# A nanobody against a Paenibacillus peptidase S24-like protein

The target is a peptidase S24-like protein from Paenibacillus.

Target sequence: MGKFFYRVNDDGMSGDYIHDGDLVLISETQYVSPNEISAIASDLDISRILLRRVTTDGSVYILVPSNPEYELESREEILVVGKVIKKVI

Starting nanobody, numbered sequentially along the chain: EVQLVESGGGLVQAGESLRLSCAASGSTSSIFLWGWYRQPPGKQREGVAAIAGNGRTLYAESVKGRFAISKANAKNTVYLQMNSLRPEDTAVYYCKVRTSWGSYWGQGTQVTVSS

The two are predicted to dock like this:
Amino acid sequence: MGKFFYRVNDDGMSGDYIHDGDLVLISETQYVSPNEISAIASDLDISRILLRRVTTDGSVYILVPSNPEYELESREEILVVGKVIKKVI
Amino acid sequence: EVQLVESGGGLVQAGESLRLSCAASGSTSSIFLWGWYRQPPGKQREGVAAIAGNGRTLYAESVKGRFAISKANAKNTVYLQMNSLRPEDTAVYYCKVRTSWGSYWGQGTQVTVSS
């Protein structure tokens, strides 16, 4: 299970000091935890990756930004790519 | 700088199976997502299935239970096993990958399912 660099392309996690254009290191975990920032594809468009905290009640996933200007989103399914393990810059 | 070559398309009858392959070459170590897409005649390209490096998958509702995406990391190849094919599965099928640096498409392979 690997790690990869990802260039952030939205401000959804700016409350965690992760901004558009930042470089993060992502670990390819298949699990979500409410205390971690997950990298996910929220649909089949694999060019669009979101960084969000993710919670679930077993039937839906709630994608939680830390930027108050971003809305909560819900999905019945997501593709978990990994989790942010550090901000590189 | 990833090149993708799809193969395995063809003409089959409804109910039959096909397996598509997508071989990647070039800077393949940075690929973290793989996907299959299709463009039916006269329609927009649509997502079919995706797989992450951790093995998690996502499918379009219309193919769940019939199609399976998998990958062979040692061969830099992703597969789409298509079972119980229907005429509405007729389309050009495309492979796409996502890397740290961008996304790359294959040229497509035609799948035609006759009734």
């Amino acid at each position: 299970m690997g790690k990869f660099f990802y260039r952030v392309n939205d401000d959804g996690m700016s409350g965690d000091y992760i901004h558009d254009g930042d470089l993060v290191l992502i670990s390819e975990t298949q699990y979500v935890s409410p205390n971690e920032i997950s990298a996910i594809a929220s649909d089949l468009d694999i060019s669009r990756i979101l960084l969000r905290r993710v919670t679930t009640d077993g039937s839906v996933y709630i994608l939680v930004p830390s930027n108050p200007e971003y809305e909560l989103e819900s999905r019945e399914e997501i593709l978990v790519v990994g989790k942010v393990i550090k901000k590189v810059i | 700088e990833v090149q993708l070559v799809e193969s395995g398309g063809g003409l089959v009858q409804a109910g039959e199976s096909l397996r598509l392959s997508c071989a990647a070459s070039g800077s393949t170590s940075s690929i973290f997502l793989w996907g299959w897409y299709r463009q039916p005649p006269g329609k927009q390209r649509e997502g079919v299935a995706a797989i992450a490096g951790n093995g998690r998958t996502l499918y379009a509702e219309s193919v769940k239970g019939r199609f399976a995406i998998s990958k062979a990391n040692a061969k830099n190849t992703v597969y789409l096993q298509m079972n119980s094919l229907r005429p509405e599965d007729t389309a050009v099928y495309y492979c796409k990958v996502r890397t740290s640096w961008g996304s790359y498409w294959g040229q497509g392979t035609q799948v035609t399912v006759s009734s």

No binding was measured, and every structure and effect described here is a computational prediction.

## CDR1 and CDR2 beside the target's Leu79

The first variant carries L33P, in CDR1, where the binder's Leu33 packs against the target's Ile46, Leu79 and Val81. After L33P, the binder is predicted to hold the target far more loosely than the starting design does. Proline keeps only Ile46, and the neighboring Phe32 loses the target's Phe4, Ile49 and Val81. The rigid ring probably both shortens the side chain's reach and distorts CDR1.

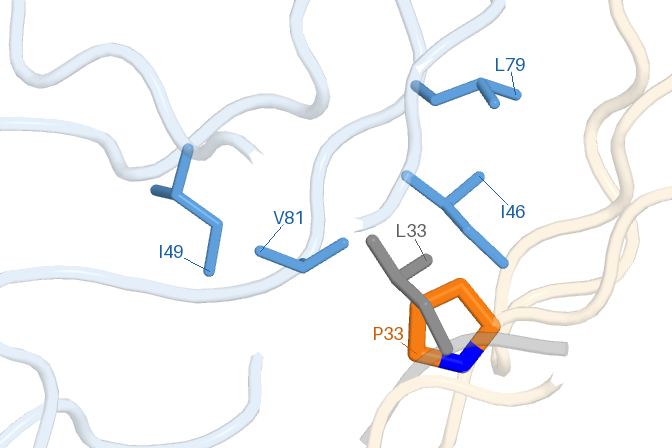
L33P beside the target's Ile46, Ile49, Leu79 and Val81, with the old side chain gray, the new one orange and target residues blue. The close-ups each come from a single predicted structure, whose polar contacts are dashed; a bond that most other predictions lack is treated as absent in the text.

L58P changes a CDR2 leucine that lies against the target's Asp43, Leu44, Glu77 and Leu79. This variant performs far worse in the model than the starting design. No reliable bound arrangement emerges, so its contacts cannot be read. Proline lacks a backbone NH and may disrupt the binder's local structure.

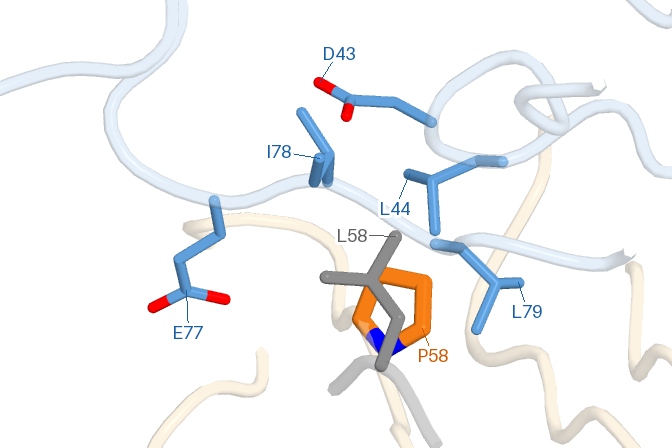
L58P with the target's Asp43, Leu44, Glu77 and Leu79.

## The binder surface around the target's Asp43 to Ser47 loop

In CDR3, S103D replaces a serine that only grazes the target's Ser47. The mutation is predicted to make the binder stickier toward the target, and it is carried forward. Asp103 packs against Ser47 and hydrogen-bonds to it. The binder's Lys96 trades its salt bridge with the target's Asp45 for a hydrogen bond to Ser47, while its Arg98 bonds to the backbone of the target's Ile46. The carboxylate may help organize these two positive side chains.

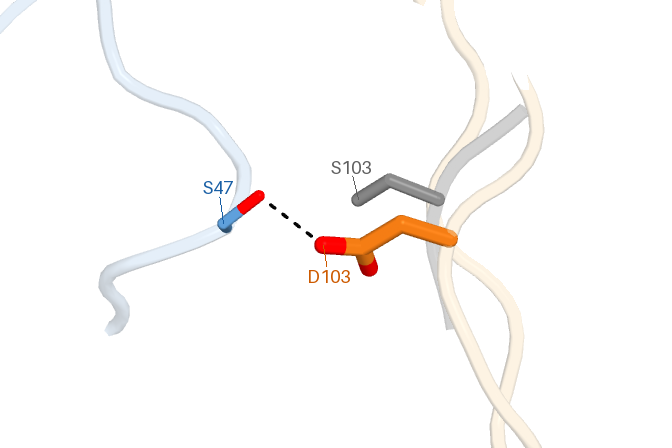
S103D with the target's Ser47.

L58K returns to the binder leucine resting on the target's Asp43, Leu44, Glu77 and Leu79. Modeling suggests that the binder retains its affinity, and the best design so far keeps leucine. Lysine still packs against Asp43, Leu44 and Leu79, and it forms a salt bridge with Glu77. Its long hydrocarbon stem apparently substitutes for leucine, while the charge pair brings no net benefit.

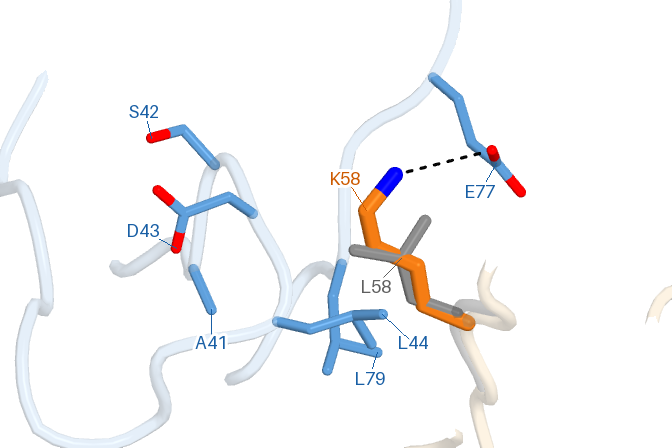
L58K with the target's Asp43, Leu44, Glu77 and Leu79.

V97I adds a carbon to a CDR3 valine that has only marginal contact with the target's Ile46. Predicted binding improves, and V97I joins S103D in the best design so far. Ile97 makes no persistent contact with the target, and the binder's Phe32 loses the target's Val81, so the contacts do not explain the gain. Better packing within the nanobody is one possibility.

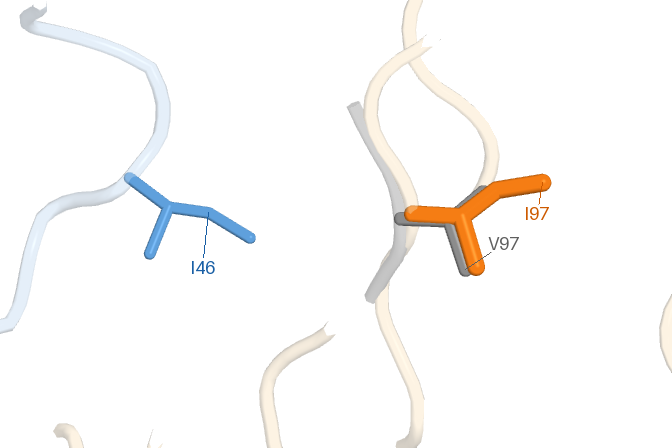
V97I with the target's Ile46.

G35S puts a side chain on a CDR1 glycine that just reaches the target's Ile46. The variant is predicted to engage the target far less strongly than the best design so far. Serine is no more involved with Ile46, but the binder's Leu33 loses the target's Ile46 and Val81. The binder's Tyr37 also switches a backbone hydrogen bond from the target's Leu44 to Ser47. Even a small side chain seems to displace this target loop.

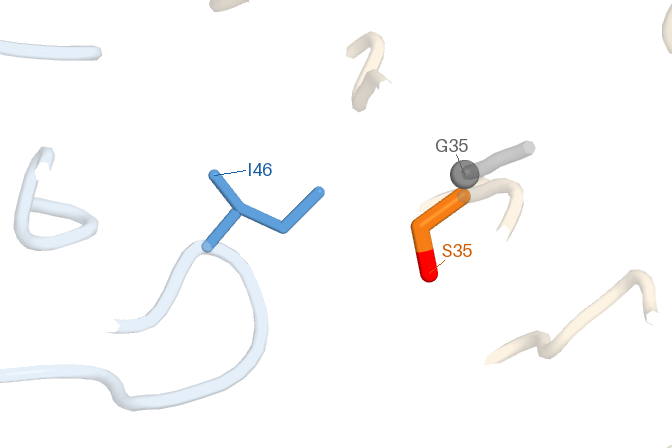
G35S with the target's Ile46.

K96S shortens a CDR3 lysine that packs against the target's Ile46 and hydrogen-bonds to Ser47. After K96S, the modeled binder holds the target more loosely than the best design so far. Serine scarcely reaches Ile46 and loses the bond to Ser47. The position probably needs length, although this mutation removes charge too and cannot separate the two effects.

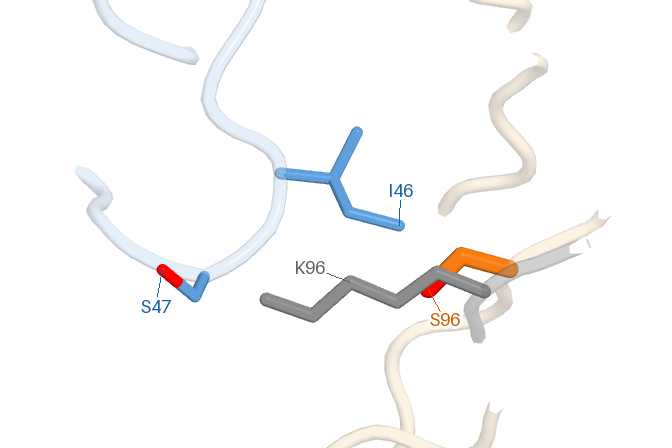
K96S with the target's Ile46 and Ser47.

L58N places a polar amide where the binder's leucine meets the target's Asp43, Leu44, Glu77 and Leu79. Against the target, this variant is predicted to perform worse than the best design so far. Asparagine retains only Leu44. Since lysine is tolerated here, the problem is probably the loss of a long nonpolar surface more than the arrival of a polar group.

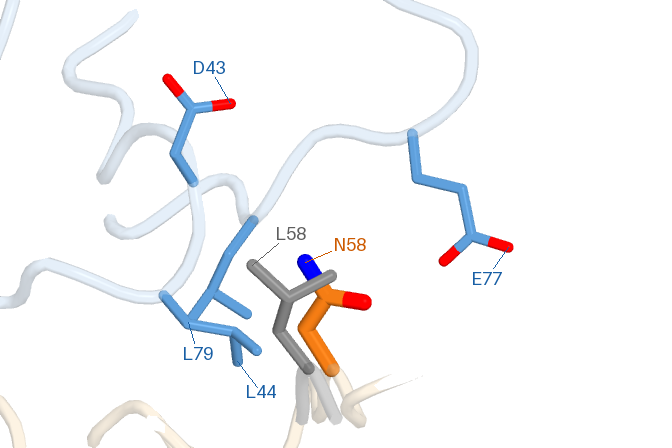
L58N with the target's Asp43, Leu44, Glu77 and Leu79.

## The CDR loops along the target's strands

R56N changes a CDR2 arginine that packs against the target's Gln30 and hydrogen-bonds to its backbone. In the model, R56N renders the binder stickier, and it is kept alongside S103D and V97I. Asn56 bonds to the backbones of both Gln30 and Val80 in the target. A compact amide can donate and accept hydrogen bonds, and it likely bridges these sites with less flexibility to lose than arginine.

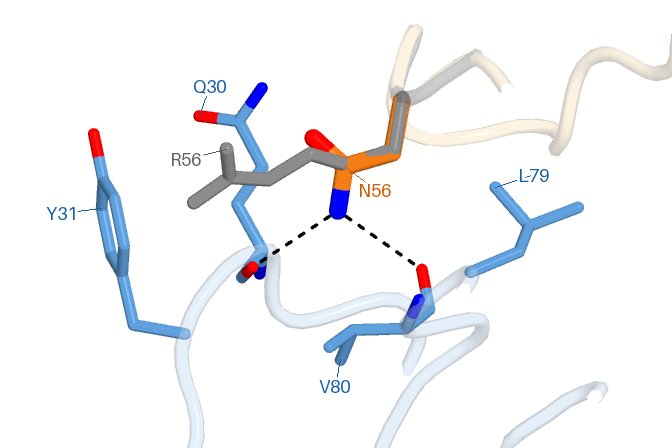
R56N with the target's Gln30, Leu79 and Val80.

W101Y exchanges aromatic residues in CDR3, where tryptophan rests on the target's Phe5 and Leu23. Modeling suggests that affinity stays about the same, and tryptophan remains. Tyr101 has no lasting contact with the target. The tryptophan's packing therefore appears to contribute little, a reminder that a visible contact need not be an important one.

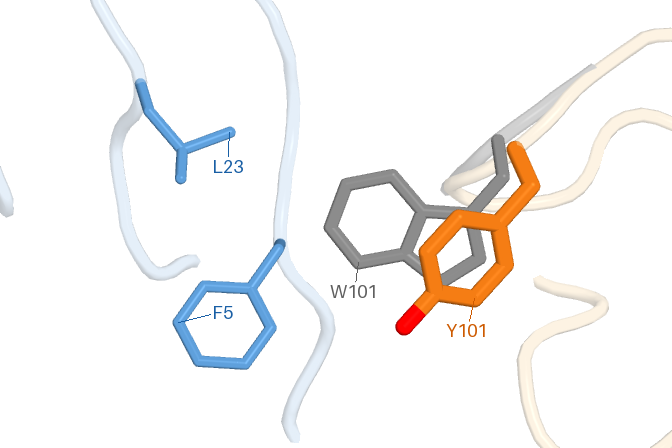
W101Y with the target's Phe5 and Leu23.

L33G removes the CDR1 side chain that, in the best design so far, packs against the target's Ile46 and Ile49. Predicted binding worsens. Glycine only brushes Ile46, the binder's Arg98 loses its bonds to the backbone of the target's Ile46 and Ser47, and the binder's Glu61 approaches the like-charged target Glu77. Together with the proline result, this suggests that leucine's bulk helps seat the target loop.

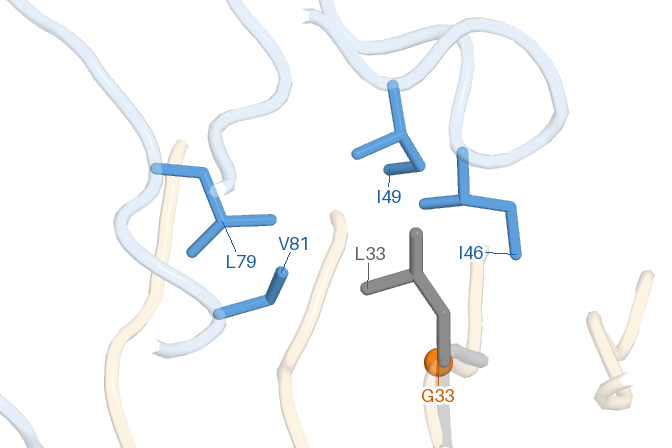
L33G with the target's Ile46, Ile49, Leu79 and Val81.

Next door, F32L replaces the binder ring that packs against the target's Phe4 and Tyr6. The variant is expected to engage the target much less strongly than the best design so far. Leucine keeps Phe4 but loses Tyr6, and the binder's Asn54 loses contact with the target's Glu28 and a backbone bond to Gln30. Hydrophobicity alone seems insufficient, as a broad ring may be needed to span both target aromatics.

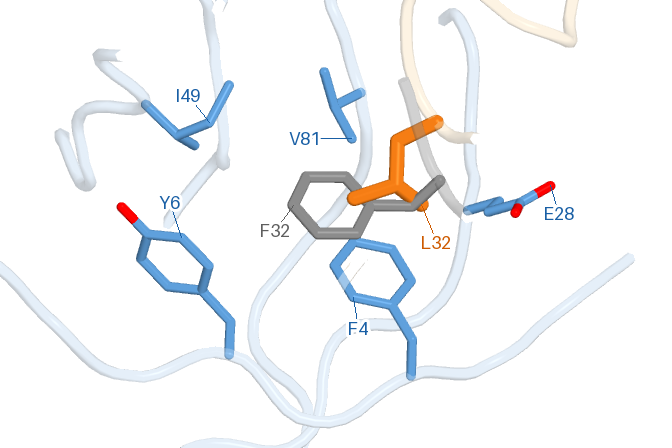
F32L with the target's Phe4, Tyr6, Ile49 and Val81.

N56T alters the CDR2 asparagine that bonds to the backbones of the target's Gln30 and Val80. After N56T, the binder is predicted to hold on far more loosely than the best design so far. Threonine keeps the Val80 bond but merely packs against Gln30, and the binder's Asn54 also loses a backbone bond to Gln30. A short, branched side chain apparently cannot reproduce the amide's bridge.

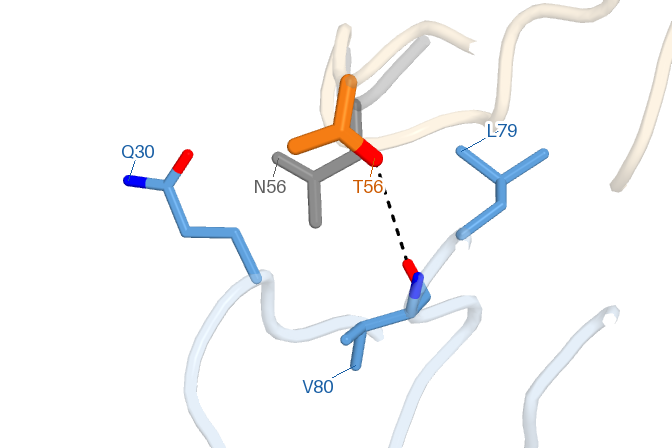
N56T with the target's Gln30, Leu79 and Val80.

N54D changes the CDR2 asparagine that packs along the target's Glu28 to Gln30 and hydrogen-bonds to the backbones of Thr29, Gln30, Val80 and Val81. The modeled variant performs worse than the best design so far. Asp54 still touches Glu28 and Thr29 but bonds only to the Gln30 backbone. Aspartate has nearly the same shape, so the likely causes are the missing amide donor and a negative charge near Glu28.

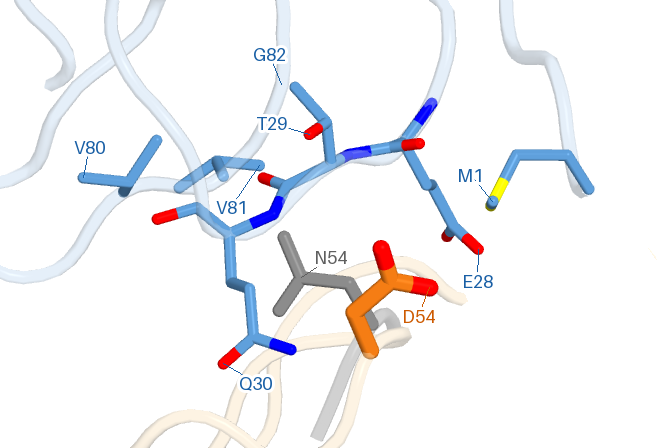
N54D with the target's Glu28, Thr29, Gln30, Val80 and Val81.

## The Ile46 site and the edges of the interface

G35E introduces a long, acidic side chain at the binder glycine that lightly touches the target's Ile46. The mutation is predicted to render the binder far less sticky than the best design so far. Glutamate only skims Ile46 and Ser47, while the binder's Leu33 loses Ile46 and its Tyr37 loses both bonds to the backbone of the target's Leu44 and Ile46. As with serine, crowding is the probable cause.

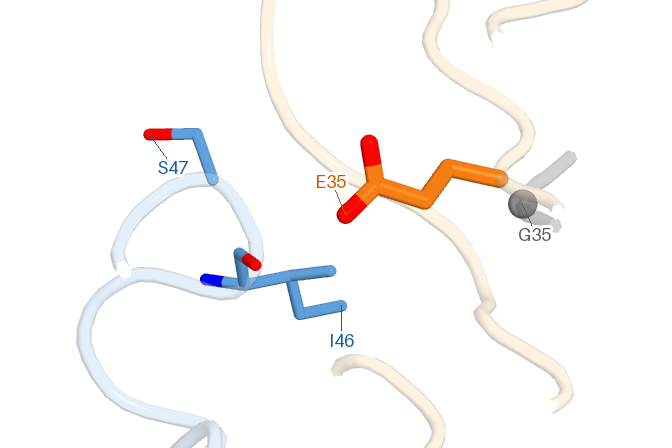
G35E with the target's Ile46 and Ser47.

R98E reverses the charge of a CDR3 arginine that packs against the target's Ile46 and Ser47 and bonds to both backbones. Modeling suggests a large loss of affinity. Glutamate makes only glancing contact with the target's Ile46 and Ile49, and the binder's Leu33 and Tyr37 also let go of Ile46. A carboxylate cannot donate hydrogen bonds to backbone carbonyls as arginine can, which probably leaves the loop poorly anchored.

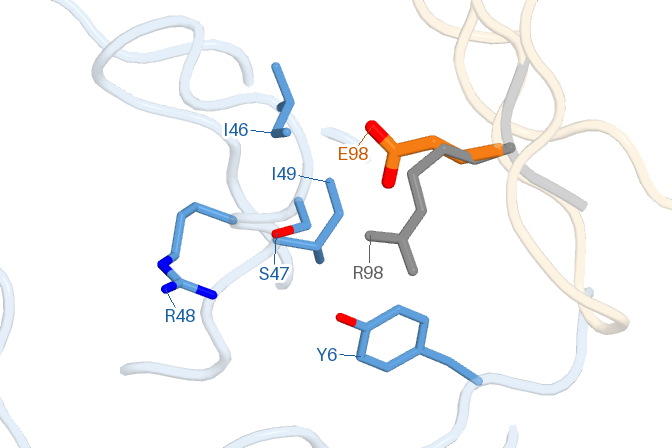
R98E with the target's Ile46, Ser47 and Ile49.

S100L enlarges a CDR3 serine that touches the target's Phe5 and hydrogen-bonds to its backbone. Predicted binding holds, and serine stays in the best design so far. Leucine packs against Phe5 without the hydrogen bond, and the binder's Trp101 loses its own Phe5 contact. The new packing may simply offset what is given up.

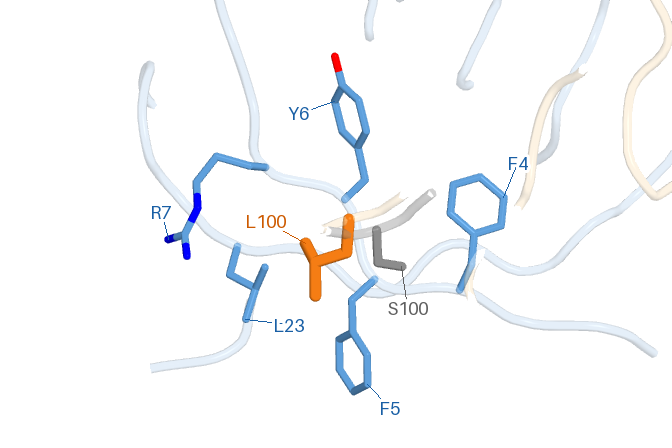
S100L with the target's Phe4, Phe5, Tyr6 and Leu23.

G53S adds a hydroxyl-bearing side chain at a CDR2 glycine on the fringe of the target's Glu28. The variant is predicted to engage the target about as strongly as the best design so far, and it is not adopted. Ser53 does hydrogen-bond to Glu28. Such a bond may be worth little if both groups are equally well satisfied by water.

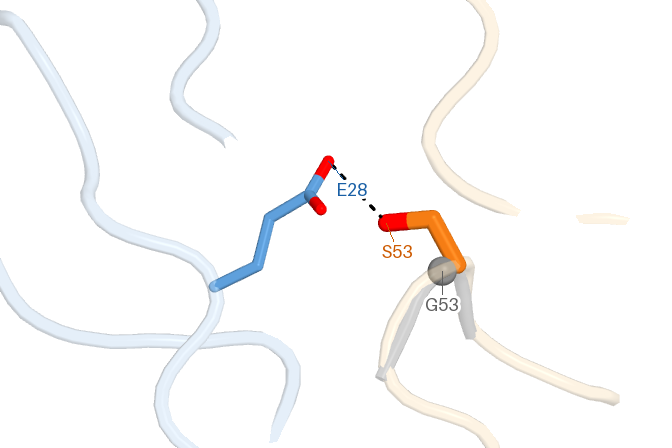
G53S with the target's Glu28.

G35S is now tested in the design containing Asn56, where the binder's Gly35 still only grazes the target's Ile46. The modeled binder holds the target more loosely than the best design so far, though the drop is smaller than in the earlier background. Serine brushes Ile46 and Ser47, while the binder's Leu33 and Tyr37 both lose Ile46. Every substitution tried here thus points to a need for empty space.

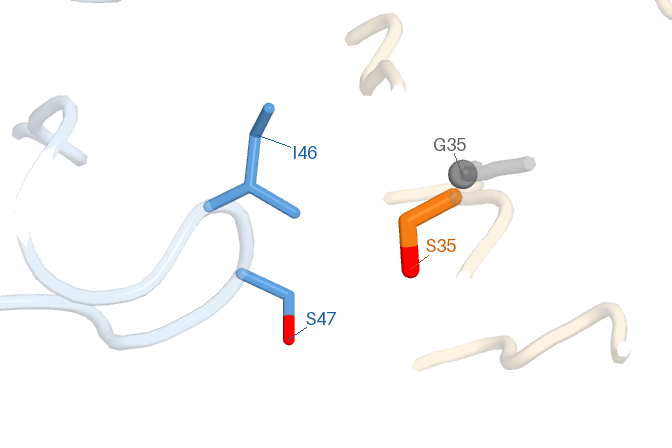
G35S in the Asn56 design, with the target's Ile46 and Ser47.

## What the target asks of a binder

The best design overall combines R56N, V97I and S103D, and it is predicted to bind far better than the starting nanobody, with a confidently modeled interface.

Its sequence is: EVQLVESGGGLVQAGESLRLSCAASGSTSSIFLWGWYRQPPGKQREGVAAIAGNGNTLYAESVKGRFAISKANAKNTVYLQMNSLRPEDTAVYYCKIRTSWGDYWGQGTQVTVSS

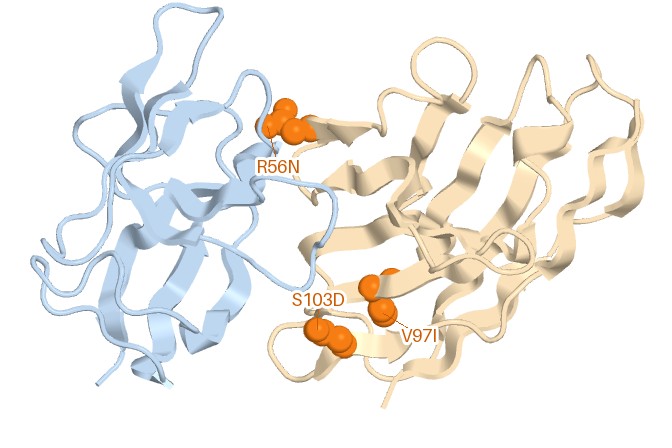
The whole final complex, with the target pale blue, the binder pale orange and the side chains that differ from the start as orange spheres.

The predictions favor a binder that encloses the target's Ile46 and secures the backbone around it. On the binder, this means leucine at 33, the long side chain of Lys96, and hydrogen-bond donors in Arg98 and the unvaried Tyr37, with glycine at 35 leaving room. Asp103 and Ile97 are also favored, although neither keeps a steady target contact in the final model and their help may be indirect.

In CDR2, the predictions favor asparagines at 54 and 56, whose amides suit the exposed backbone at the target's Thr29, Gln30, Val80 and Val81. Binder position 58 needs enough hydrocarbon, from leucine or lysine, to cover the target's Leu44 and Leu79. In CDR1, position 32 does best with an aromatic ring against the target's Phe4 and Tyr6. Binder positions 53, 100 and 101 tolerate the changes tried without benefiting from them.

The changes to avoid, according to the predictions, are proline at 33 or 58, a side chain at 35, acidic residues at 54 or 98, threonine at 56, and smaller or less hydrophobic replacements at 32, 33 or 96, as well as a short polar residue at 58. An extra salt bridge or hydrogen bond is no guarantee of higher predicted affinity, and preserving the fit around the target's Ile46 and its backbone appears to matter more.